# Reading a nanobody's grip on a radical enzyme activator

The target is the anaerobic ribonucleoside-triphosphate reductase-activating protein from Clostridia, possibly a single domain of it. Proteins of this family use radical chemistry to switch on an enzyme that makes DNA building blocks.

Target sequence: MKVKVGGFDDLNTGDALGKVAFSIFFQGCRRRCPGCHNPELQPFEGGREIDAQEIIDRIWRNRDWYEAVVFVGGEPLEQPKALEHLLKFIRGTNIEAWLYTGYSPGEIPEPIAALCDVIVAGEYRDDLKTGGFPASSNQVIIRKERPN

The binder is a nanobody, a single antibody domain with three variable loops, CDR1 to CDR3. Residues are numbered sequentially along each chain as shown.

Starting nanobody: QVQLQESGGGLVQAGGSLRLSCAASGRISPNDILGWFRKAPGKEREFVAAIALSEDKIYYADSVKGRFAFSRDNAKNTVYLQMNSLKPEDTAVYYCVAKTQDHGYRPFLHGHDYWGQGTQVTVSS

Backbone model:
Amino acid sequence: MKVKVGGFDDLNTGDALGKVAFSIFFQGCRRRCPGCHNPELQPFEGGREIDAQEIIDRIWRNRDWYEAVVFVGGEPLEQPKALEHLLKFIRGTNIEAWLYTGYSPGEIPEPIAALCDVIVAGEYRDDLKTGGFPASSNQVIIRKERPN
Amino acid sequence: QVQLQESGGGLVQAGGSLRLSCAASGRISPNDILGWFRKAPGKEREFVAAIALSEDKIYYADSVKGRFAFSRDNAKNTVYLQMNSLKPEDTAVYYCVAKTQDHGYRPFLHGHDYWGQGTQVTVSS
């Protein structure tokens, strides 16, 4: 299964609220929000196509590092089948799945929402910036516990 | 806000050793990551080694584990990469990087990172 990505961050502590994370930046977004923090990820013609298995292998190779995998970018929900495929992989591990999306909570497909541990939903708004988490006060944080 | 200067690169025969240094100036937060990435011709940038300062924990890529040793001199704001048992596959430009959280918890593709200009390492067979 192919996925269009703008890039990765192999190691960070910023994208999952202090957790050691691997971040996947999806390419393509239909929104043109003022103050978008990843404007280079908006064009669907940008980035590169890679096999989802390559992303899985990259995460698995260093699985002992990660507390979280972050799905972000442009808009991960513009590639919902690839997103769900990767989320199913993460569900089989002890690694948390974090989704950043410009969509509201009610707009997120239930199969995808059910596979996420943390969802940050809503577009970034610079006029409502917090300096913290969430980045703007209009965004909604949904936290889930895994079964059992 | 952070400036990074690498040194210590050069030409070495396979099996040899080099020690890279990176002097950091400017503001380094306890929550930052300091580390090394490398770029070889025809390849994407590759993580090599880093320290997560808040955890005081060092991370190595599998390709260098056991051969490279990361260390840090807190008093001088300097990190080092001791590279032993060098292979031709280690040939690359090595970059020092500081990964900060200066802009809050907003995922930027490249916006949290400060990069040095790089130092060339060439390993001859």

Everything below is computed: the structures are models, and each verdict on binding comes from a calculated view of the interface, not from an experiment. Whether any of these designs binds in reality is unknown.

In the starting model, CDR3 does most of the work. Its P107 sits among the target's D15, F25, V72 and Y100, while L109 rests against G6, G7, F25 and L41. Both also hydrogen-bond to N38 through their backbones. K99 forms a salt bridge with D9, Q101 hydrogen-bonds to T13, and Y105 leans on L17, G132 and F133. Alongside, I33 in CDR1 covers L11 and N12, and Y59 in CDR2 joins the framework residue F47 against L11 and W65.

Each variant below is compared with the baseline, meaning the best design so far. Changes carry forward only when a variant replaces it.

## CDR3 from K99 to Y105, with Y59 beside it

The first variant combines K99L and Q101Y, both in CDR3. The expected effect on affinity is detrimental, and strongly so; the starting design remains the baseline. K99 had its salt bridge with the target's D9, and Q101 its hydrogen bonds to T13 plus contact with G14. The model finds no reliable placement for the variant, so there are no new contacts to read. Leucine has no charge to offer D9, which may be part of the problem, but the pair can't be separated.

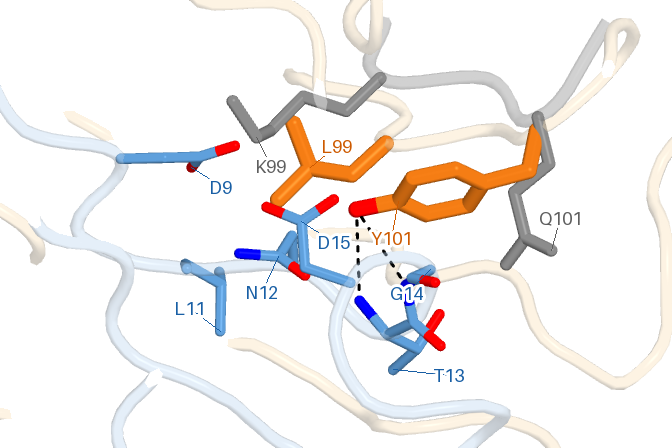
Close-up of K99L and Q101Y near the target's D9, L11, N12, T13, G14 and D15, with the old side chains in gray, the new ones in orange and the target's residues in blue. Only one of the repeated predictions is pictured each time, with dashes for its possible hydrogen bonds; a bond that most other predictions lack is treated as absent in the text.

Next come K99Y and Y105F together. By the model's reckoning, this variant is a much weaker binder than the baseline, which stays in place. Y105 had rested against L17, G132 and F133. Again the pose is too uncertain to show what replaces the old contacts. Tyrosine, like leucine, can't supply the positive charge that faced D9, though Y105F may contribute to the loss too.

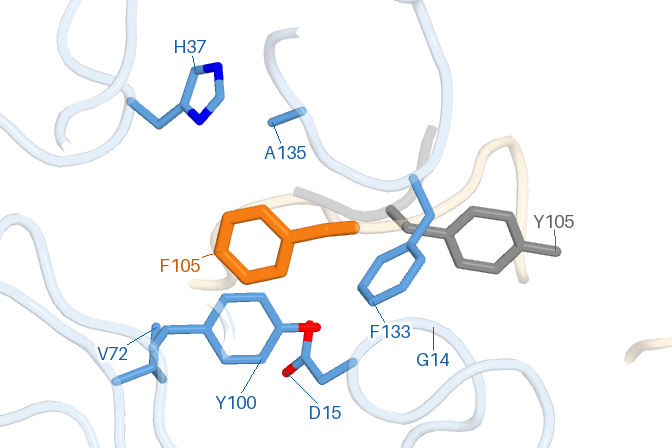
Close-up of Y105F, with the target's G14, D15, H37, V72, Y100, F133 and A135.

H103Y is a single change in the middle of CDR3. On the target it is a probable wash, and the baseline is kept. H103 has no steady contact with the target, and neither does Y103. The one recorded difference is elsewhere, where Q101 loses a hydrogen bond to T13. With nothing within steady reach, the new side chain probably has little to act on.

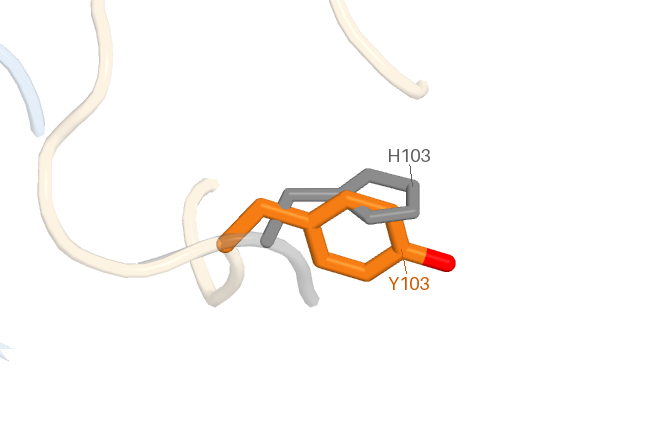
Close-up of H103Y, where no target residue is close enough to be drawn.

Y59V, in CDR2, is paired with K99R. Together they are predicted to render the binder far less potent, so the baseline stands. Y59 had covered L11 and W65, and valine is a smaller, non-aromatic side chain with less to lay against them. The model gives no dependable pose. Arginine keeps the positive charge of K99, so charge alone doesn't explain this result.

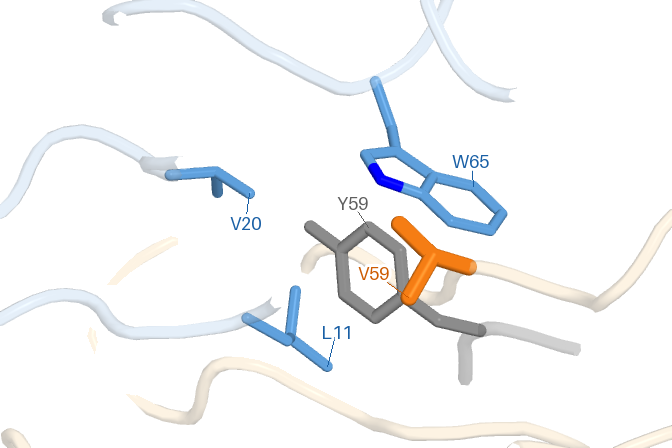
Close-up of Y59V, with the target's L11, V20 and W65.

K99R appears again, now with Y105L. The predicted effect on affinity is detrimental and large, and the baseline is unchanged. Without a trustworthy pose, the contacts can't say why. Every change at K99 so far has come with a partner, so its own share of the damage remains unknown.

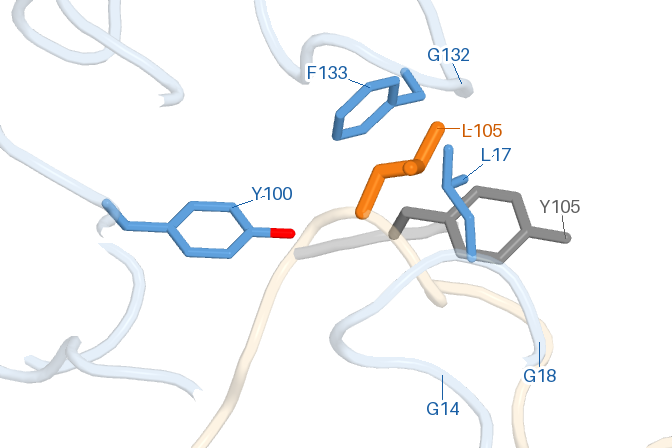
Close-up of Y105L, with the target's G14, L17, G18, Y100, G132 and F133.

## CDR2 facing the helix at D64

K57R is a single change in CDR2. By the model's reckoning, the variant is a stronger binder than the baseline, and it becomes the new one. K57 had no steady contact with the target. R57 forms a salt bridge with D64, on a target helix, and also hydrogen-bonds to that residue's backbone. Q101 gives up its contact with G14. The likely reason for the gain is the new pairing of opposite charges.

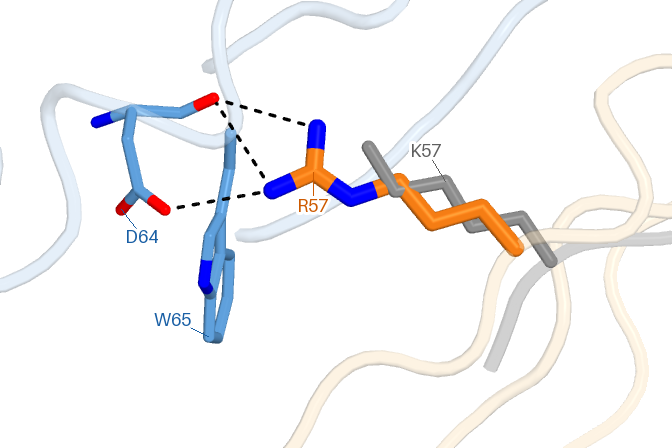
Close-up of K57R, with the target's D64 and W65.

## The middle of CDR3, between the target's loops

Y105G and F108G remove two aromatic side chains from CDR3 at once. On the target, this is a probable improvement, and both glycines join the baseline. Y105 had leaned on L17, G132 and F133, and F108 on H37. G105 instead pairs backbone to backbone with G132, while G108 only grazes F25, H37 and N38. Fewer side-chain contacts would not suggest a gain; perhaps the smaller residues let the loop sit better. Which glycine matters more is unresolved.

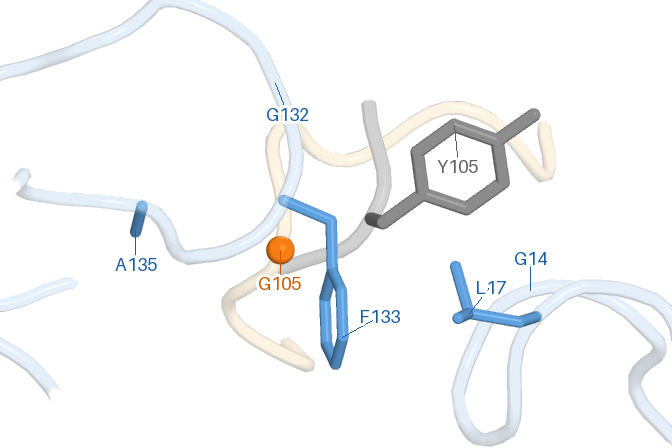
Close-up of Y105G, with the target's G14, L17, G132, F133 and A135.

H103Y returns, this time on the baseline with the two glycines. It is predicted to render the binder more potent, and Y103 is carried forward. H103 had made only slight contact with D15. Y103 hydrogen-bonds to T13 and lies against T13, G14, L17 and G18, and G104 gains a backbone pairing with A135. The same change did little earlier, so its value seems to depend on the surrounding loop. Here the larger aromatic ring finds a surface to cover.

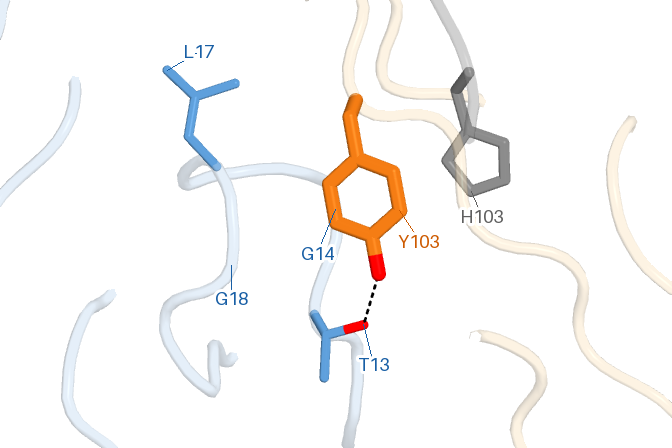
Close-up of H103Y, with the old binder laid onto the new pose, and the target's T13, G14, L17 and G18.

## CDR1, CDR2 and the far end of CDR3

I33M in CDR1 comes with L109R near the end of CDR3. The expected effect on affinity is strongly detrimental, and the baseline holds. M33 keeps the contacts with L11 and N12 and adds T13. R109 still touches G6 and F25, reaches L41 and hydrogen-bonds to G6's backbone, but loses G7. Q101 also loses its hydrogen bond to T13. The contact list alone doesn't account for so large a drop; a charged side chain beside greasy F25 and L41 is one plausible cost.

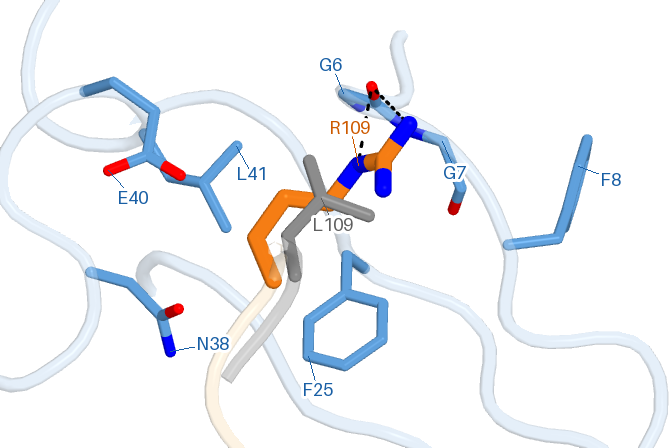
Close-up of L109R, with the target's G6, G7, F8, F25, N38, E40 and L41.

R57Y and L109V are tried together. By the model's reckoning, this variant is a far weaker binder than the baseline, which remains. In this baseline model R57 sits only lightly against D64 and W65, while L109 fills its place by G6, G7 and F25. The variant has no reliable pose. Valine is still greasy but smaller than leucine, so it may fill that space less well, though R57Y could be equally to blame.

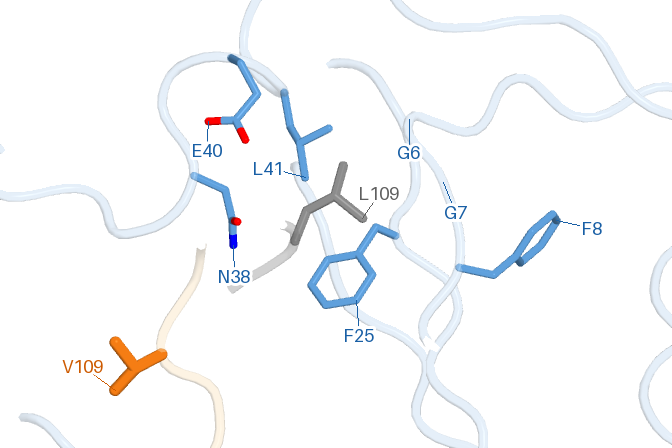
Close-up of L109V, with the variant laid onto the earlier design's pose, and the target's G6, G7, F8, F25, N38, E40 and L41.

E55S in CDR2 is combined with Q101A in CDR3. On the target, the pair is a probable improvement, and both changes enter the baseline. E55 had touched V20, and S55 has no steady contact. Q101 had hydrogen-bonded to T13 and to the backbones of T13 and G14; A101 simply rests against T13. Meanwhile N31 gains a backbone hydrogen bond to T13, and I33 also reaches that residue. E44 loses its salt bridge with R48. One possible benefit is the removal of E55's negative charge, which lay near the target's E67 in the starting model, but the two changes are not separated.

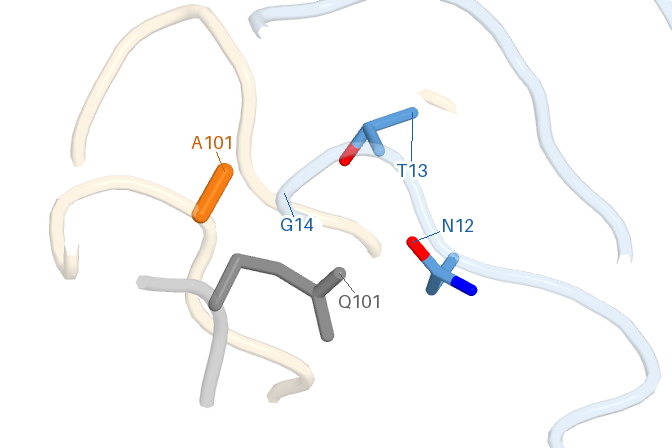
Close-up of Q101A, with the target's N12, T13 and G14.

I33N and R57M form the next variant. They are predicted to render the binder far less potent, and the baseline is kept. N33 holds on to L11 and hydrogen-bonds to T13, but loses its contact with N12. M57 has no steady contact where R57 had a salt bridge with D64. Methionine's lack of charge is a likely part of the loss, although I33N may add to it.

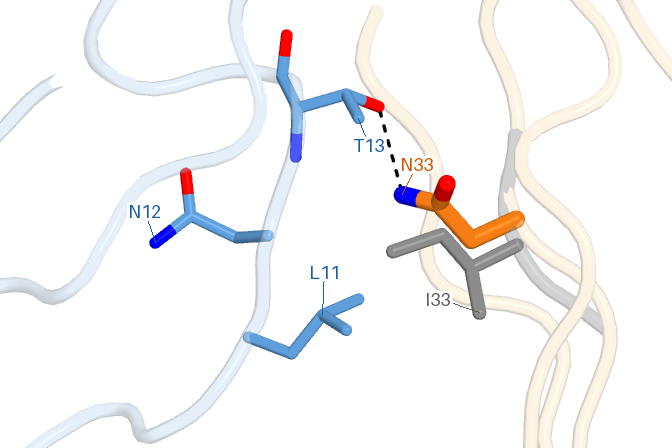
Close-up of I33N, with the target's L11, N12 and T13.

## The CDR3 turn from 105 to 107

G105S is a single change. The predicted effect on affinity is detrimental and large, so G105 stays in the baseline. The backbone pairing with G132 disappears, leaving S105 in slight contact with G132 and A135. Y103 loses its hydrogen bonds to D15, and K99 loses one to L11's backbone. Since serine is a small residue, the result suggests that there is little room for even a modest side chain here.

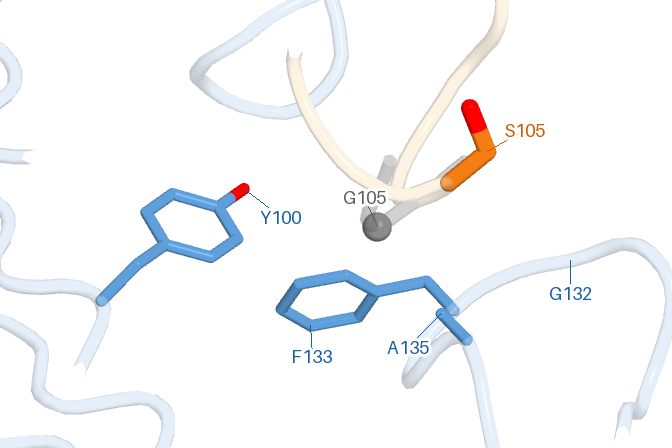
Close-up of G105S, with the target's Y100, G132, F133 and A135.

D32T in CDR1 joins G105W in CDR3. By the model's reckoning, the variant is a much weaker binder than the baseline, which does not change. D32 had only a light touch on T13, and T32 has no steady contact. W105 loses the backbone pairing with G132, and although R106 gains contact with Y124, A101 lets go of T13. Tryptophan's bulk is a likely cause, in keeping with the serine result, but D32T is not ruled out.

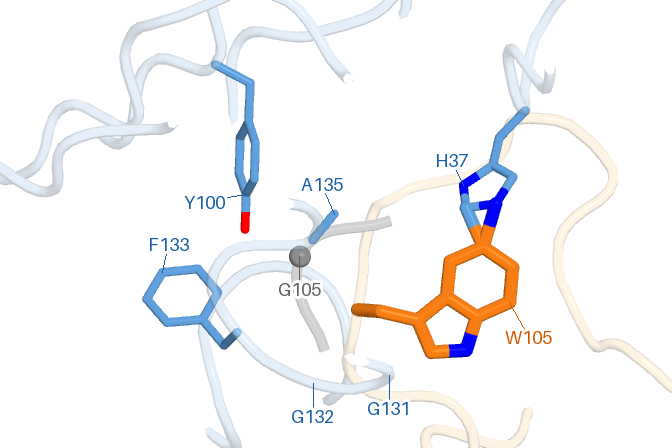
Close-up of G105W, with the target's H37, Y100, G131, G132, F133 and A135.

P107D changes one residue at the center of the CDR3 contact. On the target, it is a probable and severe impairment, and P107 is retained. P107 had nestled among D15, F25, V72 and Y100, with a backbone hydrogen bond to N38. D107 only skims D15, F25 and N38. A negative charge is probably a poor match for both the greasy surroundings and the like-charged D15.

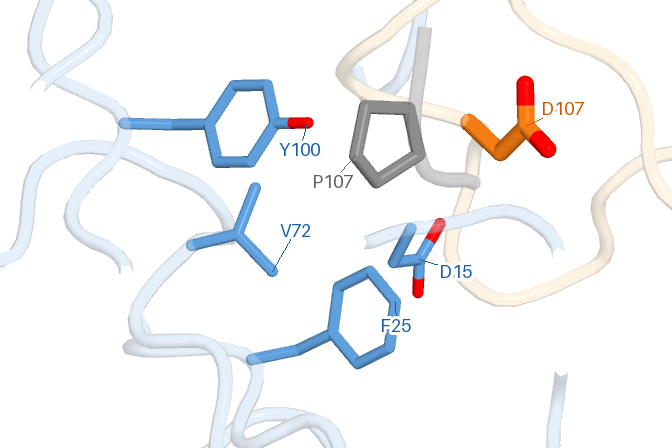
Close-up of P107D, with the target's D15, F25, V72 and Y100.

## The design that remains

The overall best is therefore the baseline that came out of E55S and Q101A. It differs from the start by E55S, K57R, Q101A, H103Y, Y105G and F108G, and is predicted to be a far better binder than the starting design.

Final nanobody: QVQLQESGGGLVQAGGSLRLSCAASGRISPNDILGWFRKAPGKEREFVAAIALSSDRIYYADSVKGRFAFSRDNAKNTVYLQMNSLKPEDTAVYYCVAKTADYGGRPGLHGHDYWGQGTQVTVSS

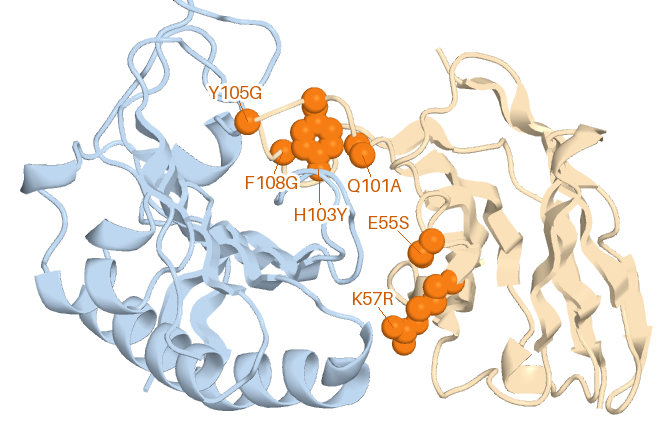
The whole final complex, with the target in pale blue, the binder in pale orange and the side chains that differ from the start as orange spheres.

## What this target wants from a binder

The predictions favor a CDR3 that puts compact, greasy residues into the target's core site. Proline at 107 suits the space around F25, V72 and Y100, and aspartate there is strongly disfavored. Leucine at 109 looks well matched to G6, G7, F25 and L41; arginine and valine both did badly, though each had a partner.

At 105, the current loop favors glycine, with its backbone pairing to G132. Serine alone was costly, and tryptophan also fared badly in a pair. Tyrosine at 103 is favored beside T13, G14 and D15, but only once the loop around it had changed. Position 101 tolerates a small alanine, at least together with E55S.

Around the edges, charge matters. Arginine at 57 suits D64, and lysine at 99 suits D9. Replacements at 99 never helped, even the like-charged arginine, but none was tested alone. Aromatic Y59 and F47 cover L11 and W65, and greasy I33 sits by L11, N12 and T13; the evidence for keeping Y59 and I33 comes only from paired changes, and F47 was never varied.

The model's advice, then, is to keep the center greasy and compact, place positive charge opposite D9 and D64, and avoid bulk at 105 or negative charge at 107.